Mutating a helical minibinder against a Bacteroidota ABC transporter ATPase

A phenylalanine on a helix of the target, an ABC transporter ATPase from Bacteroidota, offers its aromatic ring to the binder from among a group of nonpolar side chains. Asparagines and glutamates share the same site, so the surface is part oily and part polar. The structures and binding effects described here all come from computation, and none is an experimental measurement.

Target sequence: MYTNFNDLDKSSRLWVYQADRPFTEEEKQFVLQNGKVFVENWTAHNKALNSSIDVKYNQFIVLSVDETKAPATGCSIDKSVHFIKALENELKINLLDKSKIAFLKNGEVVLEKLSSIKSKVESGEISESLMTFNNMVTTKDEFDKNWLIPASESWMARFFKLEA

Starting minibinder, 88 residues: SMKEINFLQLVIPVAKRAIKALEAGASAKTVQAKIDFLFVMIMAVRKSVPRKALKVARKLKASNDSKEQLRLAKKLKKKLQQQLKKVQ

Modelled complex:
Amino acid sequence: MYTNFNDLDKSSRLWVYQADRPFTEEEKQFVLQNGKVFVENWTAHNKALNSSIDVKYNQFIVLSVDETKAPATGCSIDKSVHFIKALENELKINLLDKSKIAFLKNGEVVLEKLSSIKSKVESGEISESLMTFNNMVTTKDEFDKNWLIPASESWMARFFKLEA
Amino acid sequence: SMKEINFLQLVIPVAKRAIKALEAGASAKTVQAKIDFLFVMIMAVRKSVPRKALKVARKLKASNDSKEQLRLAKKLKKKLQQQLKKVQ
């Protein structure tokens, strides 16, 4: 059963899927239209999951489930991963690669290789105040509070506390 | 129901895209991507599609022959269109 993302309970479980390139407007609408059909029919033990799908910044798919009524199962989660993989192949896009870190620069999403983050912090290319996307959030409450945050408040914080 | 009408109206184009790729002689990778996406969507809306359409979808997913894939995809589309007419 589809619920608007903003109406989900704070405890709702969620997954953020980062694309390796921006969605076109057509691709965004394709994801939203087919995704709404998927979540409307998404069940665990034949009970409808109270769920949502959204596209943020033309770069992230956010899939979520309010588990207060019916929790997702391993089977239900596997079906959602199957849907995401089918989208990848249909759109020729990567949604599952975790080797890229996203930043918000001048209103646009910019991706950096994970392997280059330390050197870019040391050179000043990544400042403490540069906004980044913490895709490791797992609940709606964490998403609302800690998804888009300064680099100094992210896992990168250790690189800004210069060692002797 | 209105939900069933909406689901069928959304998946019929997915079937048409698979048929178009097969008719155009698209690569096996492209054809498989279309068939896989069609299968995911059919299984998602399975309560809104007839059991005979589900059987055709499973045969289509299992097929590796492009002529058989085209025949089954067309058959699936026809069954979805027939169901849409029944619920409208």

That phenylalanine is the target's Phe83. In the starting design, Phe37, Val40 and Met41 on the binder's second helix lie against it, while the first helix reaches the target's Val37, Glu40, Asn41 and Glu90. Each design below is made from the running best and compared with it, beginning with this starting sequence.

The first design, I42V, is predicted to diminish binding greatly. Ile42, on the binder's second helix, has no stable contact with the target, yet with valine the binder cannot be placed reliably. The contacts do not explain this, though the shorter side chain may weaken the binder's own packing.

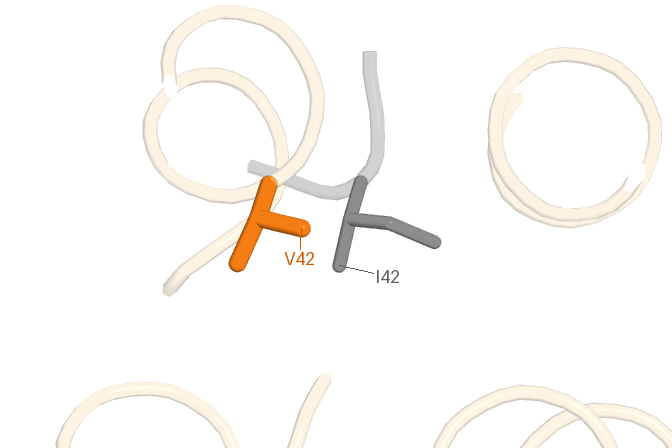
I42V, with no target residue near enough to draw; close-ups show the old side chain in gray, the new one in orange and target residues in blue. Only one of the repeated predictions is pictured each time, with dashes for its possible hydrogen bonds; the text goes by what most predictions agree on, which may be fewer bonds.

A33L is also predicted to diminish binding sharply. Ala33, on the second helix, rests against the target's Asn89, and leucine leaves the complex without a well-defined arrangement. Alanine lets helices approach closely, so a likely reading is that leucine needs more room than this spot offers.

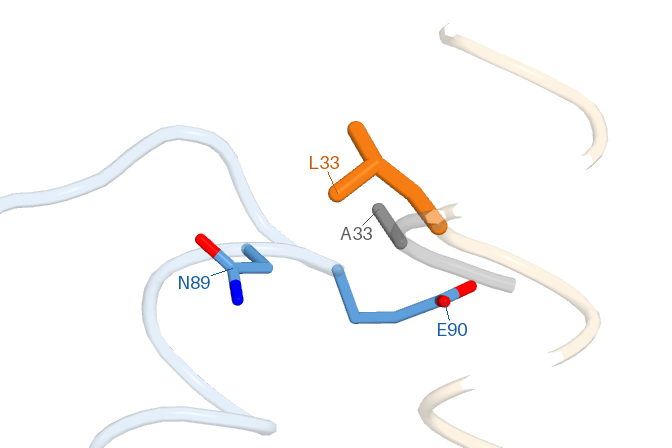
A33L beside the target's Asn89 and Glu90.

With V45D, predicted binding is essentially unchanged. Val45, on the second helix, only grazes the target's Val37 and Asn41, whereas Asp45 lies against the target's Lys79 and the whole binder moves. The binder's Lys3 trades its salt bridge with the target's Glu40 for one with Asp78, and the binder's Phe7 leaves the target's Val37 and Glu40 for His82. Gains and losses seem to cancel, and the mutation is not kept.

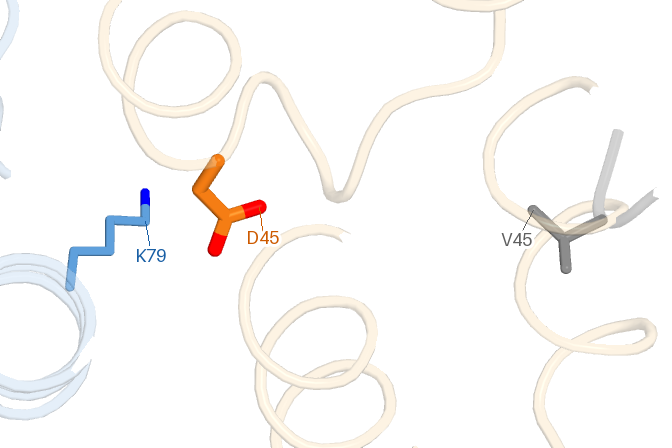
V45D and the target's Lys79, with the old binder laid onto the new pose.

K3R is predicted to diminish binding by a wide margin. Lys3, near the start of the first helix, forms a salt bridge with the target's Glu40. Arginine keeps that bridge and adds a hydrogen bond to the backbone of the same residue, so these contacts give no reason for the loss.

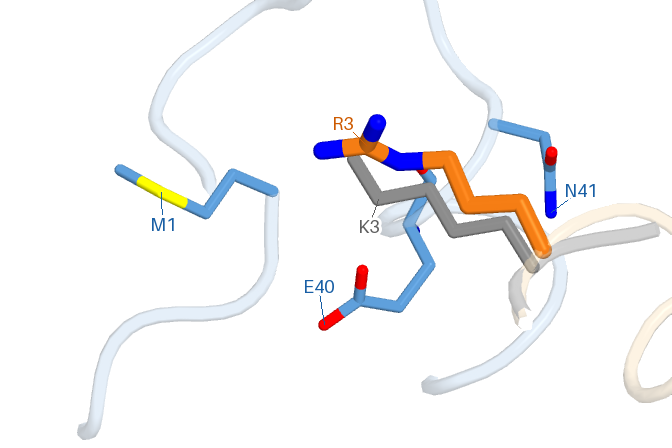
K3R with the target's Met1, Glu40 and Asn41, the old binder laid onto the new pose.

The next design, F37G, is predicted to diminish binding severely. From the second helix, Phe37 reaches the target's Phe30, Asn34, Phe83, Ala86, Leu87 and Glu90, a largely nonpolar group that suits an aromatic ring. Glycine yields no dependable model of the complex. It presumably leaves that surface uncovered, and its flexibility may also loosen the helix.

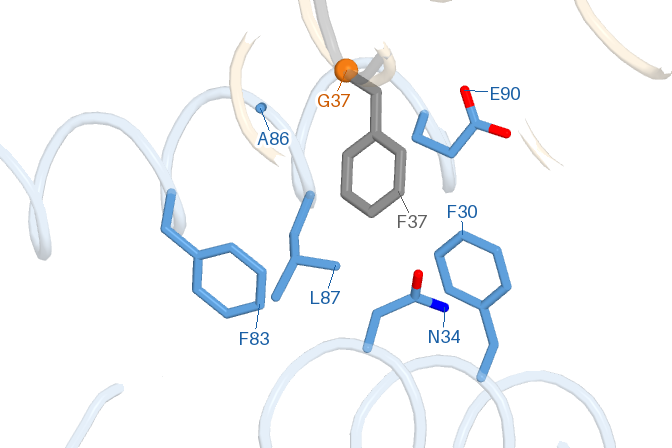
F37G laid onto the earlier design's pose, among the target's Phe30, Asn34, Phe83, Ala86, Leu87 and Glu90.

L10R is predicted to boost binding. Leu10, on the first helix, touches the target's Val37. Arginine preserves that contact and also lies along the target's Gln33 and hydrogen-bonds to it, while the binder's Thr30 gains a hydrogen bond to the target's Lys92. Arginine has a hydrocarbon stem and a polar tip, which plausibly suits a spot where nonpolar and polar residues meet. This design becomes the running best.

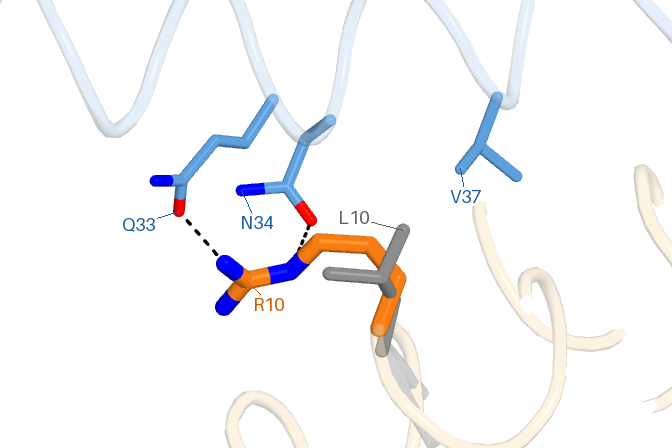
L10R with the target's Gln33, Asn34 and Val37.

On that background, V45H is predicted to diminish binding greatly. The binder's Val45 has only glancing contact with the target's Val37 and Asn41, but with histidine the binder finds no convincing placement. Since aspartate is tolerated here with a shift in pose, polarity alone is an unlikely cause, and the bulk of the ring may be the difficulty.

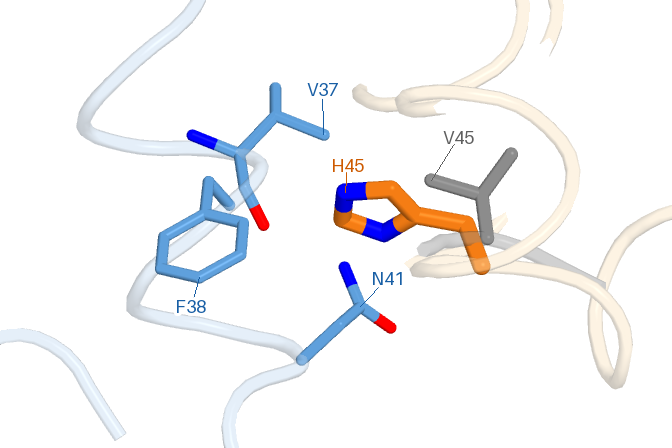
V45H laid onto the earlier design's pose, near the target's Val37, Phe38 and Asn41.

M41I is predicted to diminish binding. Met41, on the second helix, fits against the target's Asn34, Val37 and Phe83, and isoleucine only brushes those residues. Both side chains are hydrophobic, so shape is the probable difference: methionine is long and flexible, while isoleucine branches near the backbone and has less reach. The running best keeps Met41.

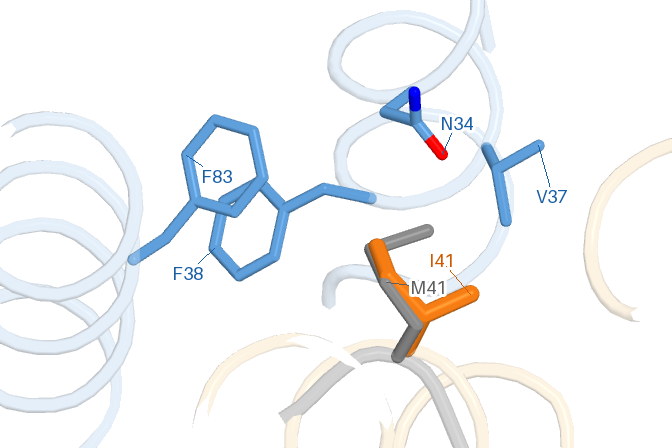
M41I with the target's Asn34, Val37, Phe38 and Phe83.

The design carrying F7N is predicted to boost binding. Phe7, on the first helix, lies across the target's Val37, Glu40 and Asn41, and asparagine replaces that packing with a hydrogen bond to Asn41. A small amide may match this mostly polar patch better than a large ring does. Elsewhere, the binder's Lys3 exchanges its salt bridge with the target's Glu40 for packing and a backbone hydrogen bond there, and the binder's Thr30 loses its bond to the target's Lys92. The running best is now L10R+F7N.

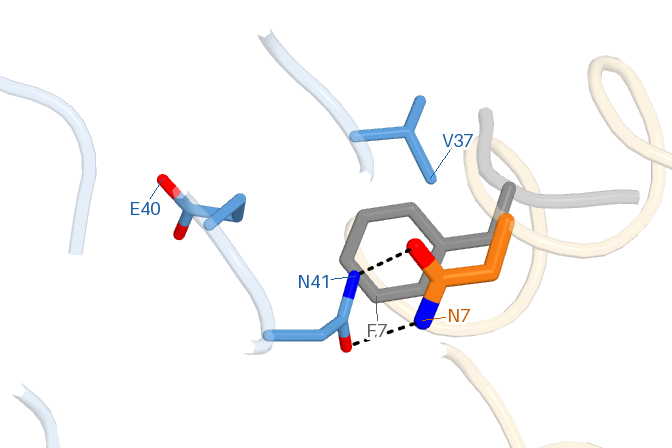
F7N with the target's Val37, Glu40 and Asn41.

K3A leaves predicted binding about where it is. The binder's Lys3 leans on the target's Glu40 and hydrogen-bonds to its backbone, whereas alanine makes no lasting contact. Those interactions apparently contribute little in this background, and the running best stays as it is.

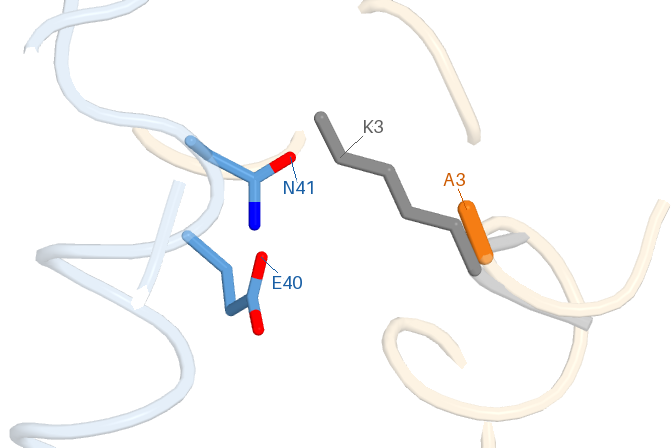
K3A near the target's Glu40 and Asn41.

V14L is predicted to boost binding. Val14, on the first helix, scarcely reaches the target's Asn34, while leucine settles against the target's Phe30. The longer side chain probably closes a gap and covers more of an aromatic ring that the binder's Phe37 also touches. The mutation is carried forward, making the running best L10R+F7N+V14L.

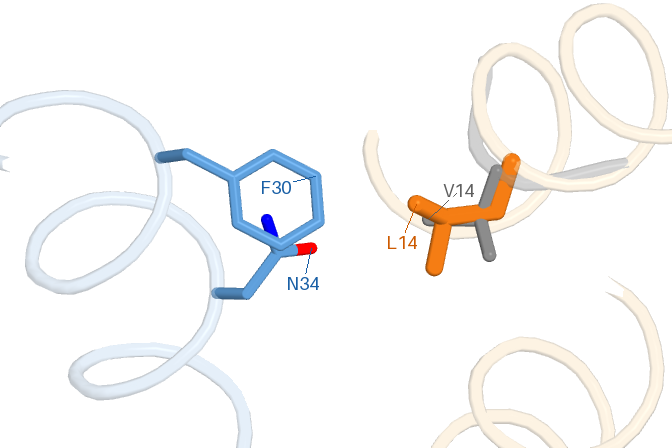
V14L with the target's Phe30 and Asn34.

K3Y is predicted to have no clear effect on binding. Tyrosine gives up the lysine's hydrogen bond to the backbone of the target's Glu40, but it lies against both Glu40 and Asn41 and hydrogen-bonds to the latter. The exchange appears to be an even one, and it is not kept.

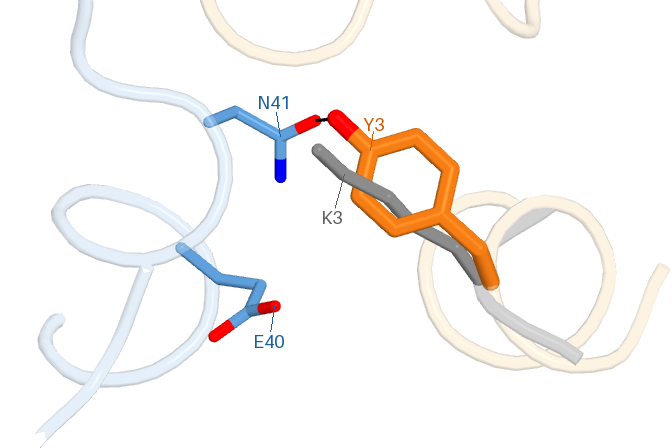
K3Y with the target's Glu40 and Asn41.

When K3R is made in the present running best, predicted binding holds steady. Arginine still rests on the target's Glu40, with a salt bridge in place of the backbone hydrogen bond, and the mutation is not carried forward. The same mutation causes a large predicted loss in the starting design, so its effect depends on the background. The two backgrounds differ by L10R+F7N+V14L, and no variant shows which of these matters.

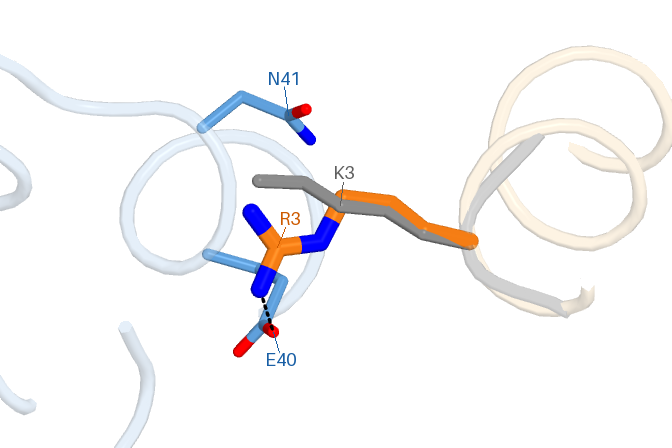
K3R beside the target's Glu40 and Asn41.

F37S is predicted to diminish binding drastically. The binder's Phe37 still sits among the target's Phe30, Asn34, Phe83, Ala86, Leu87 and Glu90, and with serine no trustworthy pose emerges. Serine lacks glycine's unusual flexibility yet fares similarly, which points to the missing ring as the likely shared cause.

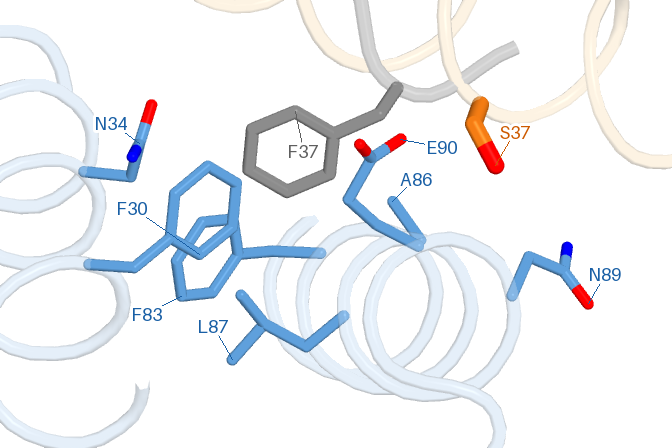
F37S among the target's Phe30, Asn34, Phe83, Ala86, Leu87, Asn89 and Glu90.

R17L makes little difference to predicted binding. Arg17, on the first helix, lies against the target's Phe30 and forms a salt bridge with its Glu90, and leucine maintains neither contact. In the running best, the binder's Lys34 also pairs with that glutamate, which may make the arginine dispensable. The mutation is not kept.

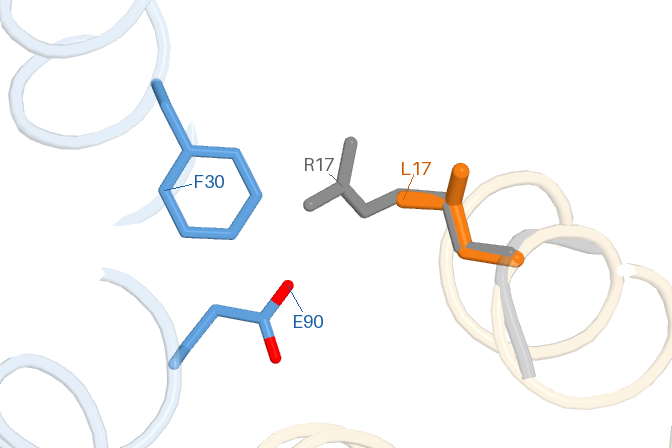
R17L with the target's Phe30 and Glu90.

R17A is likewise predicted to leave binding much the same. Alanine also loses the contacts with the target's Phe30 and Glu90. With both a small and a larger nonpolar replacement tolerated, Arg17 seems to add little, although it remains in the running best.

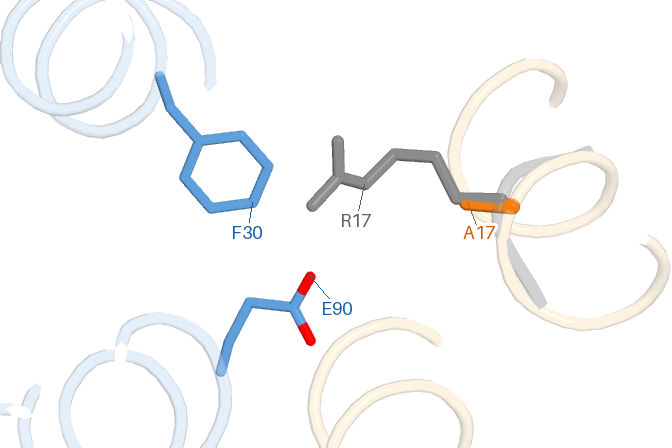
R17A with the target's Phe30 and Glu90.

The best design overall is L10R+F7N+V14L. Together these mutations are predicted to boost binding greatly over the start, and the interface is modelled with confidence.

Final sequence: SMKEINNLQRVIPLAKRAIKALEAGASAKTVQAKIDFLFVMIMAVRKSVPRKALKVARKLKASNDSKEQLRLAKKLKKKLQQQLKKVQ

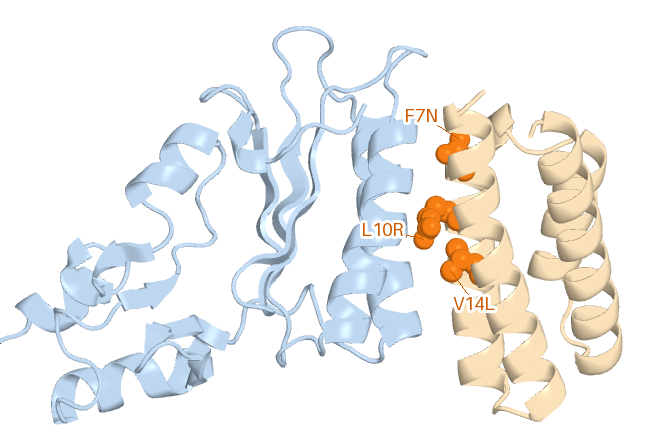
The final complex, with the target in pale blue, the binder in pale orange and the side chains that differ from the start as orange spheres.

Against this target, the predictions favor a hydrophobic center supplied by the binder's second helix. Position 37 calls for a large nonpolar side chain such as phenylalanine to meet the target's Phe30, Phe83, Ala86 and Leu87, and position 41 does better with methionine's reach than with isoleucine's branching. Position 33 favors alanine over leucine beside the target's Asn89. The binder's Val40 and Lys34 also make contact, but no design tests them.

On the first helix, the predictions favor leucine at position 14 against the target's Phe30, asparagine at position 7 bonding to its Asn41, and arginine at position 10 over its Val37. That arginine's hydrogen bond to the target's Gln33 is absent from the final model, so it should not be assumed essential. Binder positions 3 and 17 tolerate every replacement tried in the final background, though arginine at position 3 is costly in the starting one.

The changes to avoid, by these predictions, are shrinking the binder's Phe37, putting isoleucine in place of Met41, adding bulk at Ala33, placing histidine at position 45, and trimming Ile42 to valine, even though that residue makes no stable contact with the target.